# Nanobody mutations at the surface of a DUF4440 domain protein

The target was a DUF4440 domain-containing protein from Hyphomonadaceae, and the sequence used may represent a single domain of it. The binder was a nanobody (VHH) of 122 residues. All structures and binding effects described here were predicted by models, and none is an experimental finding.

Target sequence: MPDFSDIWDIEKQLWTGPAEEYDRLMAPHCVMVFPLPAGILKREKIIETVKLAPRWDHVEFDSETAVQSGEGTVTLAYVGRCLKDHDTYEAYCSSTYVKSDKGWQIVQHQQTPA

Starting nanobody: QVQLVESGGGLVQAGASLRLSCAASGSIDYSKLLSVGWYRQAPGKQRELVAAIIRALELINYADSVKGRFTISRDRAKNMVYLQMNSLKPEDTAVYYCNFRLLRSGETYDSWGQGTQVTVSS

Computed backbone of the complex, before any changes:
């Protein structure tokens, strides 16, 4: 059975890491869906907006579920709880990864704030 | 309830700078805050996004027309949101509104300020 720990590590890096991580860890055709006014973002816009952002200091995941579809696709579902200074945020999240020659890369992410 | 009060607007010449401030008060559950932002509305036009900080991944989204000239920032400890506006153009003339978007009982709730007028003459 494939080990999903690498994919969960990538997921955490996308919450806390800088734009260079997004450029490396995103598949060419990645889409992400965020609450308004952001809405639906594609690869180039995702990188642009992350470059401008202060990143979350810490994220904890809860209710982790991973579903594999064939050998090359994994979908994650979880509750993300985030902290920056004394500021907090919580959302129900999904992410989909595909396997390529470069390892697992994210193709989809969505947040439903809780 | 969240109350928002904008300040810092005025009449300036093209090329000048202004800094808008938004003071937030009242009962604010910041764990439910989805975004803070600045919108503007010129006469006869729809209200449009200028800049927003989106809590998801802490994204900052700017309208294309203001990129490189405007900067949104937030001071959580002071309950303030700012918009630094540099290199102002006559087309930036509008009433500028502060917005807090919050999640309340599973629904999105927008709180708006009264607006502050920015007028840029050539």
């Amino acid at each position: 059975m494939p080990d999903f720990s690498d994919i969960w590590d990538i997921e955490k890096q996308l919450w806390t890491g800088p734009a260079e991580e997004y450029d490396r860890l995103m598949a060419p055709h990645c889409v992400m869906v965020f609450p308004l006014p952001a809405g639906i973002l594609k690869r180039e816009k995702i990188i642009e907006t992350v470059k401008l952002a202060p990143r979350w200091d810490h994220v904890e995941f809860d209710s982790e579920t991973a579903v594999q579809s064939g050998e090359g696709t994994v979908t994650l579902a979880y509750v993300g709880r985030c902290l920056k200074d004394h500021d907090t945020y919580e959302a129900y999240c999904s992410s989909t990864y595909v396997k390529s020659d470069k390892g697992w890369q994210i193709v989809q992410h969505q947040q439903t704030p809780a | 309830q969240v109350q928002l009060v904008e300040s810092g607007g005025g009449l300036v010449q093209a090329g000048a700078s202004l800094r808008l401030s938004c003071a937030a008060s009242g009962s604010i559950d910041y764990s439910k805050l989805l975004s803070v932002g600045w919108y503007r509305q010129a006469p006869g036009k729809q209200r449009e996004l200028v800049a927003a900080i989106i809590r998801a991944l802490e994204l900052i989204n700017y309208a294309d027309s203001v990129k490189g000239r405007f900067t949104i920032s937030r001071d959580r400890a002071k309950n303030m949101v700012y918009l630094q506006m540099n290199s102002l153009k006559p087309e930036d003339t509008a009433v500028y509104y502060c917005n807090f978007r919050l999640l309340r009982s599973g629904e999105t709730y927008d709180s708006w300020g009264q607006g502050t007028q920015v007028t840029v003459s050539s």

Residues are numbered sequentially along each chain, without an antibody numbering scheme. The site combined helices, strands and loops. In the starting model, the nanobody's CDR2 lay against target aromatics W15, Y22, F34, W56 and Y89, while CDR1 and CDR3 reached the target's C-terminal P113 and A114. Nanobody framework residues paired with target E48 and D87. Every mutation was made in the nanobody, and each variant was compared with the incumbent, the best design up to that point.

## R101I

R101I was flagged for a possible loss of affinity in the prediction. Nanobody R101, in CDR3, had donated a hydrogen bond to the backbone of target L36. Isoleucine is shorter and has no side-chain donor, so losing that bond was a plausible cause. The variant could not be placed reliably on the target, however, which left its contacts unknown.

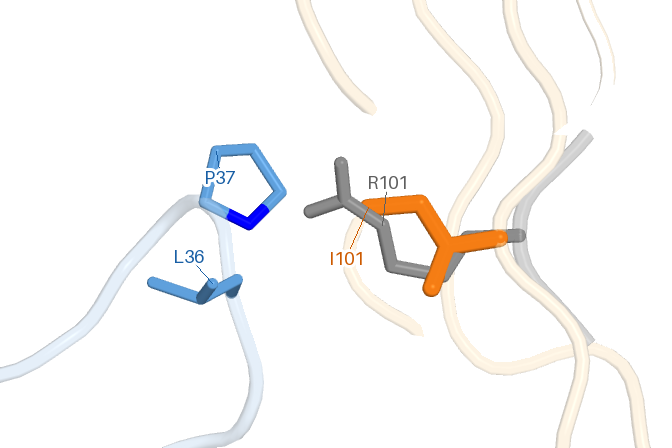
R101I beside target L36 and P37, with the old side chain in gray, the new one in orange and target residues in blue. Here and below, any dashes link polar atoms that lie close in one sampled model; the text counts only contacts that most of the models share.

## S35I

Following S35I, the target was predicted to be bound far more weakly than by the incumbent. Nanobody S35, in CDR1, had only grazed target L36 and P37, and the variant yielded no dependable model of the complex. A bulkier, branched side chain may have crowded this target loop or disturbed the nanobody itself. Sparse contact evidently did not mean that the position was free to change.

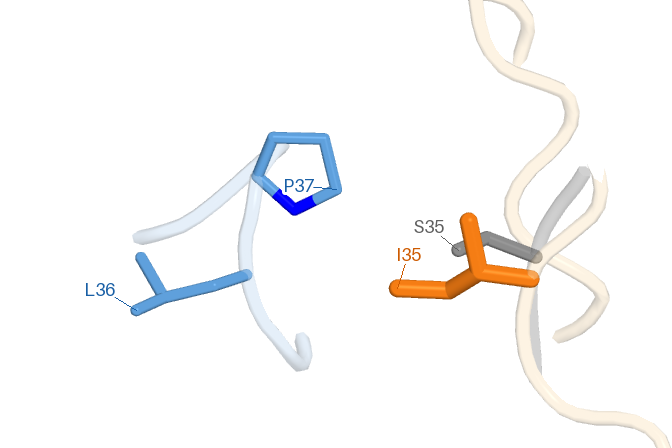
S35I next to target L36 and P37.

## E58G

Introduced into CDR2, E58G left the predicted affinity essentially conserved. Nanobody E58 had rested against target W56, with its negative charge close to that of target D87. Glycine removed this repulsion but made only glancing contact with target A53 through W56. Elsewhere, nanobody R55 lost its packing against target W56, and nanobody R74 its salt bridge to D87. Electrostatic relief and lost contacts may have cancelled out.

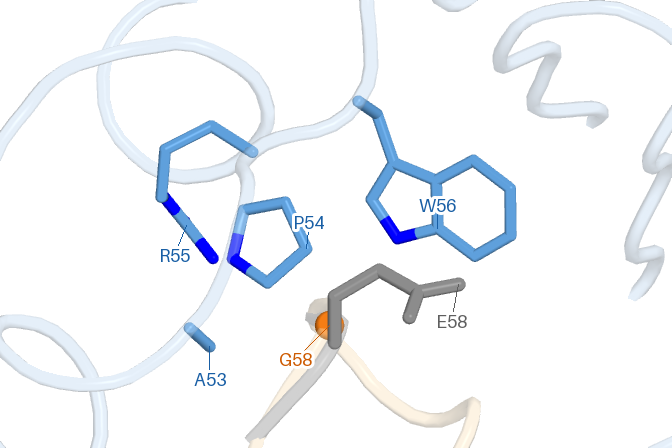
E58G alongside target A53, P54, R55 and W56.

## A56M

Of the incumbent and the A56M variant, the incumbent was predicted to be the better binder. The methyl group of nanobody A56, in CDR2, had fitted against target F34 and Y89. Methionine often suits aromatic surroundings, but it needs considerably more room. Crowding was a reasonable inference, although the variant's binding mode was too uncertain to confirm it.

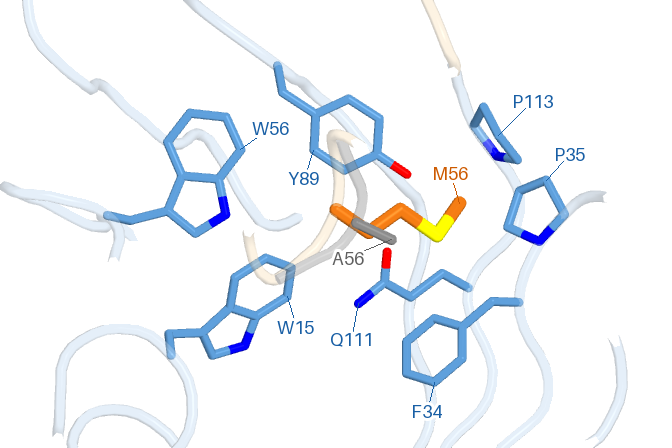
A56M among target residues including F34, W56 and Y89.

## L57F

L57F was flagged for a possible large gain in predicted affinity. Nanobody L57, in CDR2, had contacted target W15, Y22 and F34. Phenylalanine kept W15 and F34, gave up Y22 and reached L14 and H109, while the backbone hydrogen bond to target R55 persisted. Nearby, nanobody E58 gained contact with target P54, and nanobody L59 with target V50. The broad, flat ring probably filled this aromatic-lined pocket more completely than leucine had. The variant became the incumbent.

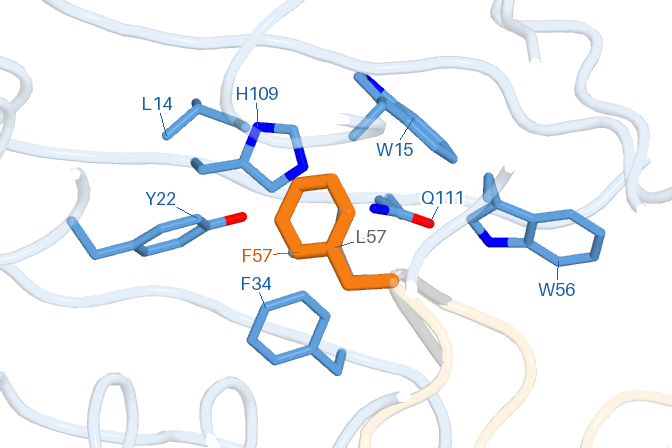
L57F among target residues including L14, W15, Y22, F34 and H109.

## R55L

Following R55L, binding was predicted to be weaker than that of the incumbent. Nanobody R55, in CDR2, had lain against target W56 and Y89, formed a salt bridge with D87 and donated a hydrogen bond to the T88 backbone. Leucine preserved the aromatic contacts and a main-chain hydrogen bond to W56, but lost the interactions with D87 and T88. A new salt bridge between nanobody E58 and target K84 did not make up the difference. A purely hydrocarbon side chain may have been a poor match for this partly polar edge of the site.

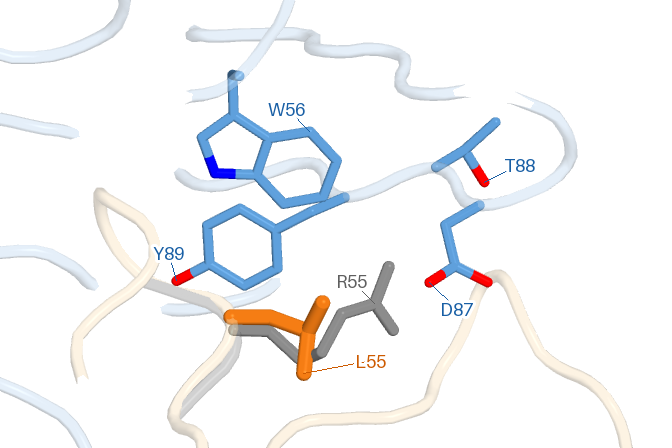
R55L near target W56, D87, T88 and Y89.

## L59F

Introduced into CDR2, L59F compromised the predicted affinity. Nanobody L59 had sat against target F34, T49 and V50, and phenylalanine retained these contacts while extending to L41 and I46. However, nanobody A52 lost contact with target P37, and nanobody A56 with target Y89. The ring may have been accommodated only by shifting neighbouring parts of the interface, so its wider reach did not amount to a better fit.

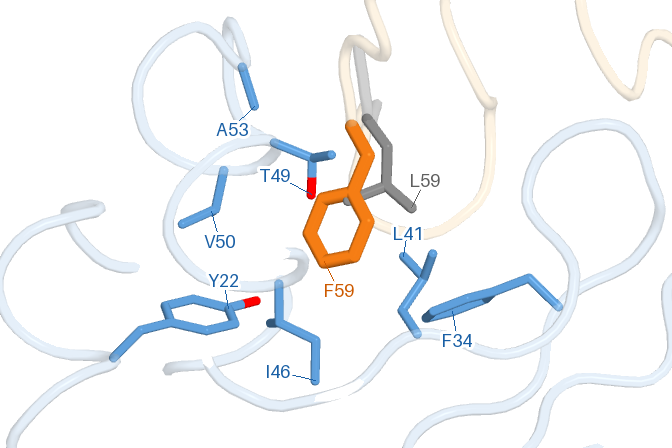
L59F among target residues including F34, L41, I46, T49 and V50.

## E107R

Between the incumbent and the E107R variant, the prediction favored neither. Nanobody position 107, in CDR3, made no persistent contact with the target as either glutamate or arginine. The charge reversal was presumably too far from the interface to matter, and it was not retained.

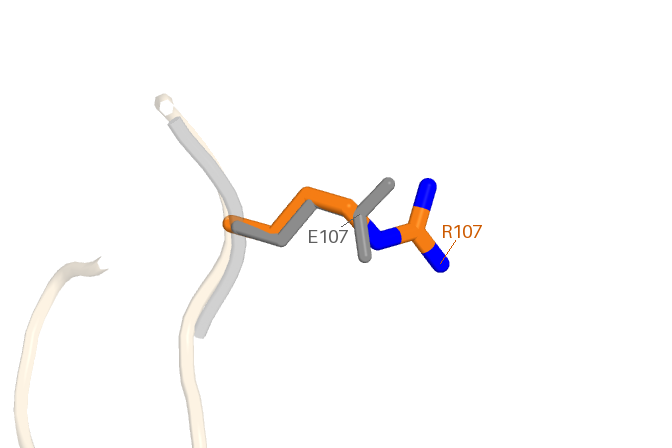
E107R, with no target residue close enough to be drawn.

## S31K

S31K was flagged for a possible drop in predicted affinity. Serine and lysine alike only brushed target T88 from this CDR1 position, and the lysine found no acidic partner. Elsewhere, nanobody A56 lost contact with target Y89. These small differences did not clearly account for the result.

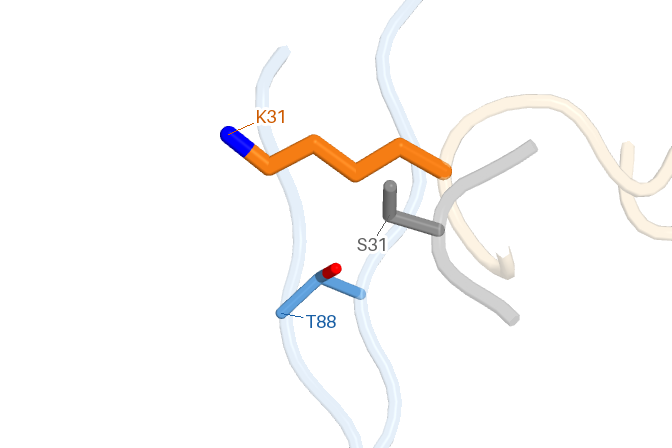
S31K beside target T88.

## F57D

Following F57D, the target was expected to be bound far more weakly than by the incumbent. Nanobody F57 had occupied the pocket formed by target L14, W15, F34 and H109. Aspartate would leave much of that space empty and bring a charge into largely nonpolar surroundings, where shedding its water is costly. This explanation remained an inference, since no reliable complex was obtained for the variant.

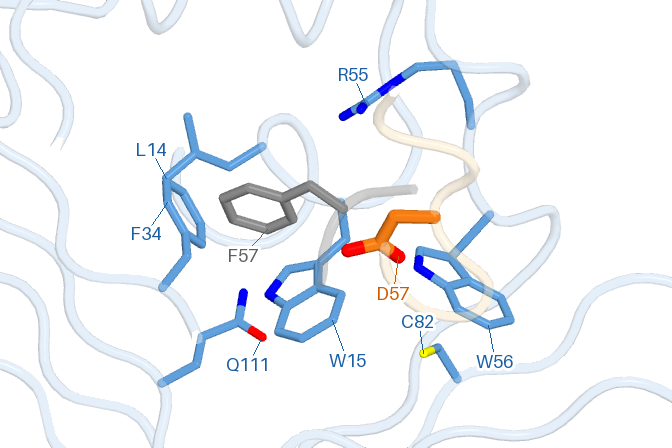
F57D, with the variant laid onto the earlier design's pose, near target residues including L14, W15 and F34.

## R55I

Introduced into the nanobody, R55I severely compromised the predicted affinity. Arginine had engaged target W56, D87, T88 and Y89, whereas the isoleucine variant had no well-defined position on the target. Like leucine, isoleucine offers no polar group to this edge. It also branches directly beside the backbone, which may have strained the CDR2 conformation and made the penalty larger.

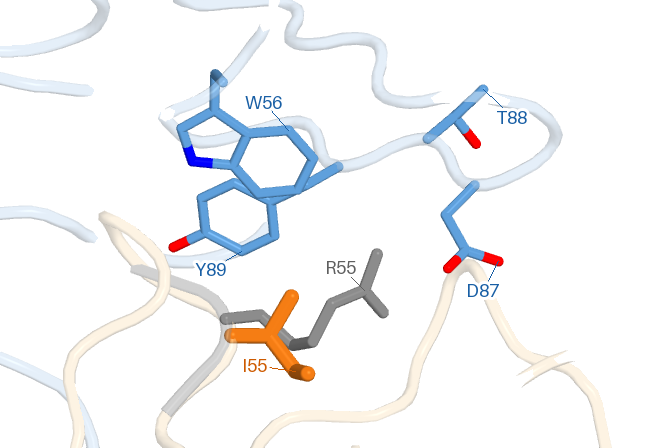
R55I near target W56, D87, T88 and Y89.

## I54V

Neither the incumbent nor the I54V variant emerged as the better predicted binder. At this CDR2 position, valine covered target P37 and A38 as isoleucine had, suggesting that a compact aliphatic side chain was sufficient. Nanobody A56 lost contact with target Y89, and nanobody N61 lost its hydrogen bond to target K45, without evident cost. The incumbent kept I54.

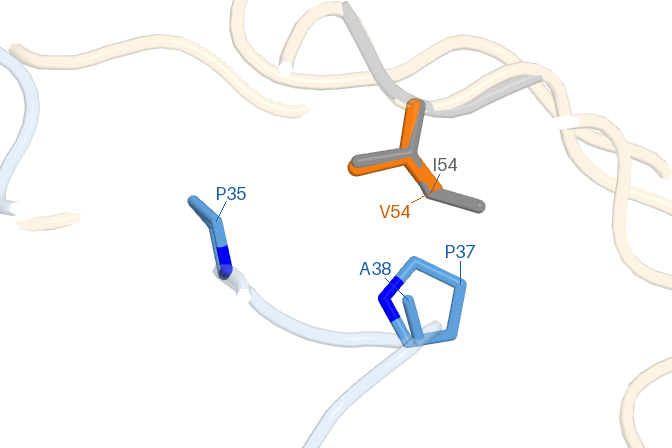
I54V beside target P35, P37 and A38.

## E58P

E58P was flagged for a possible large rise in predicted affinity. In the incumbent, nanobody E58 had touched target P54 and W56, whereas proline nestled along the whole stretch from A53 to W56. Nanobody A56 lost contact with target Y89 but gained a main-chain hydrogen bond to target W56, and nanobody F57 additionally reached target Y22 and M32.

A compact, nonpolar side chain probably let CDR2 settle more closely into the site. Removing the charge was unlikely to be the whole explanation, because glycine had brought no gain in the starting design. The variant, carrying L57F and E58P, became the incumbent.

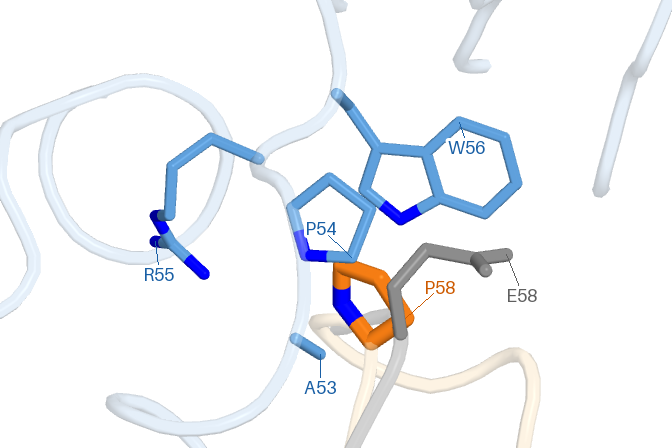
E58P alongside target A53, P54, R55 and W56.

## I54Y

Following I54Y, binding was predicted to be far weaker than that of the incumbent. Tyrosine still contacted target P37 and A38, but nanobody L49 and A52 both lost their hold on P37, and nanobody F57 lost target Y22. Given that valine had been tolerated, the likely problem was bulk, with the ring pushing the target loop away from the neighbouring nanobody surface.

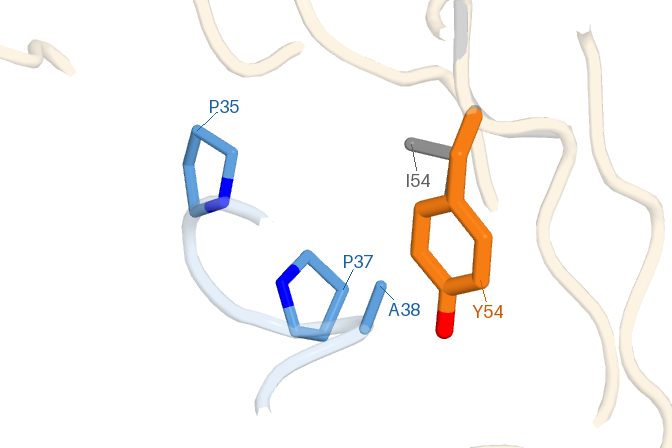
I54Y beside target P35, P37 and A38.

## F57I

Introduced into the pocket position, F57I lowered the predicted affinity. Nanobody F57 had by then contacted target L14, W15, Y22, M32, F34 and H109. Isoleucine retained only W15 and F34, along with the main-chain hydrogen bond to target R55. Together with the leucine and aspartate results, this suggested that the pocket favored the size and shape of an aromatic ring as well as hydrophobicity.

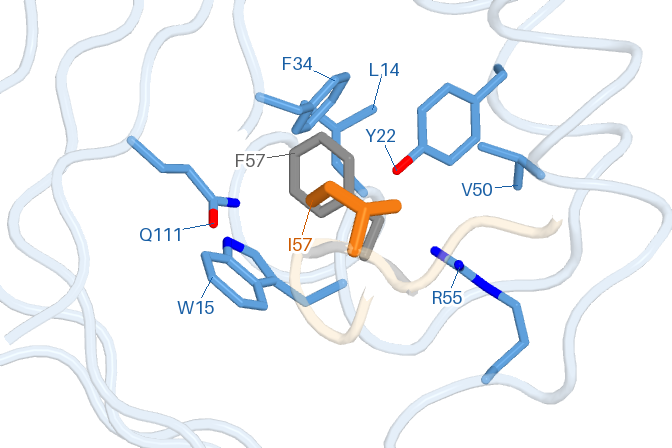
F57I among target residues including L14, W15, Y22 and F34.

## R55N

Of the incumbent and the R55N variant, neither was predicted to bind appreciably better. Asparagine kept the contacts with target W56 and Y89 and made a main-chain hydrogen bond to W56, but lacked arginine's bonds to D87 and T88. The salt bridge was therefore dispensable in this background.

Leucine had shown the same contacts yet fared worse, so contacts alone did not explain the difference. A polar side chain may suit this edge better, although leucine and isoleucine were tested before E58P was present. The incumbent kept R55.

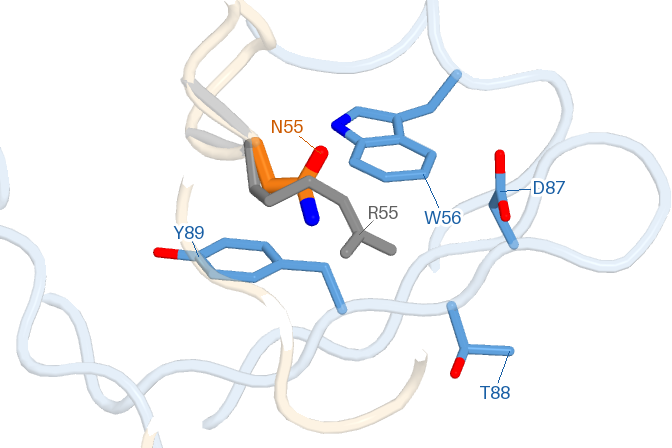
R55N near target W56, D87, T88 and Y89.

## P58A

P58A was flagged as probably neutral for predicted affinity. Proline had fitted closely against target A53 through W56, while alanine touched that stretch, and T49 and V50, only lightly. Nanobody K67 gained packing against target E48. Because alanine matched proline, neither the rigid ring nor its close packing appeared essential. A small nonpolar side chain may have been enough, for reasons the contacts did not fully reveal. The incumbent kept P58.

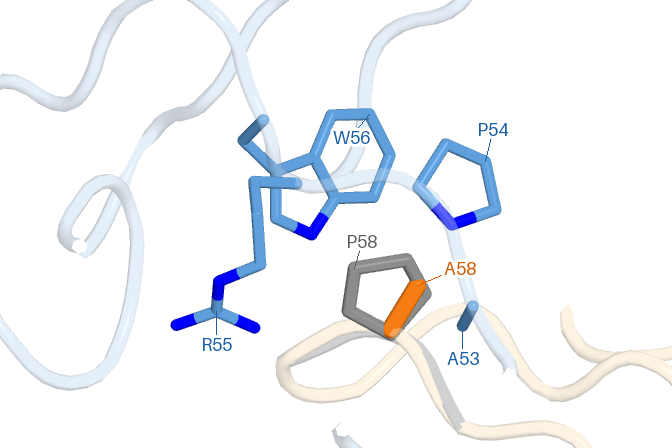
P58A alongside target A53, P54, R55 and W56.

## The resulting design

The best design overall carried L57F and E58P. It was predicted to bind far better than the starting nanobody, and its interface was modelled with confidence.

Final nanobody: QVQLVESGGGLVQAGASLRLSCAASGSIDYSKLLSVGWYRQAPGKQRELVAAIIRAFPLINYADSVKGRFTISRDRAKNMVYLQMNSLKPEDTAVYYCNFRLLRSGETYDSWGQGTQVTVSS

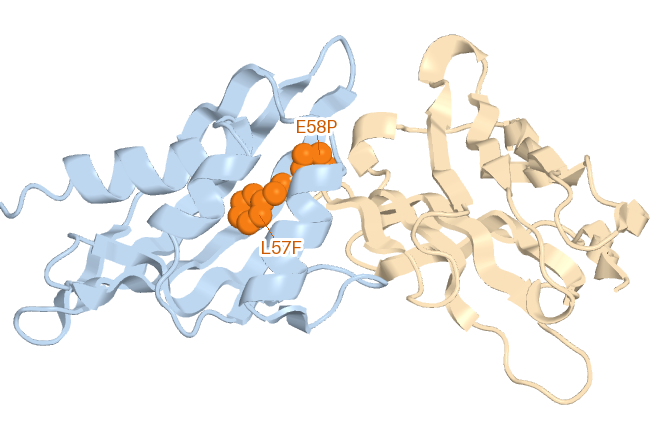
The whole final complex, with the target in pale blue, the nanobody in pale orange and the side chains that differ from the start as orange spheres.

## What the predictions favored

The predictions favored an interface centred on CDR2, with phenylalanine at nanobody position 57 filling the pocket of target L14, W15, Y22, M32, F34 and H109. Beside it, they favored proline or alanine at 58, alanine over methionine at 56, leucine over phenylalanine at 59, and isoleucine or valine at 54. Position 55 accepted arginine or asparagine.

Around this core, the models preferred the original serines at nanobody positions 31 and 35, and R101 bonded to the backbone of target L36. Salt bridges from nanobody K67 to target E48, and from nanobody R74 and R76 to target D87, were present but not tested by mutation.

The changes to avoid, according to the predictions, were an acidic or aliphatic replacement for F57, a branched hydrophobic residue at 55 or 101, and added bulk at 35, 54, 56 or 59.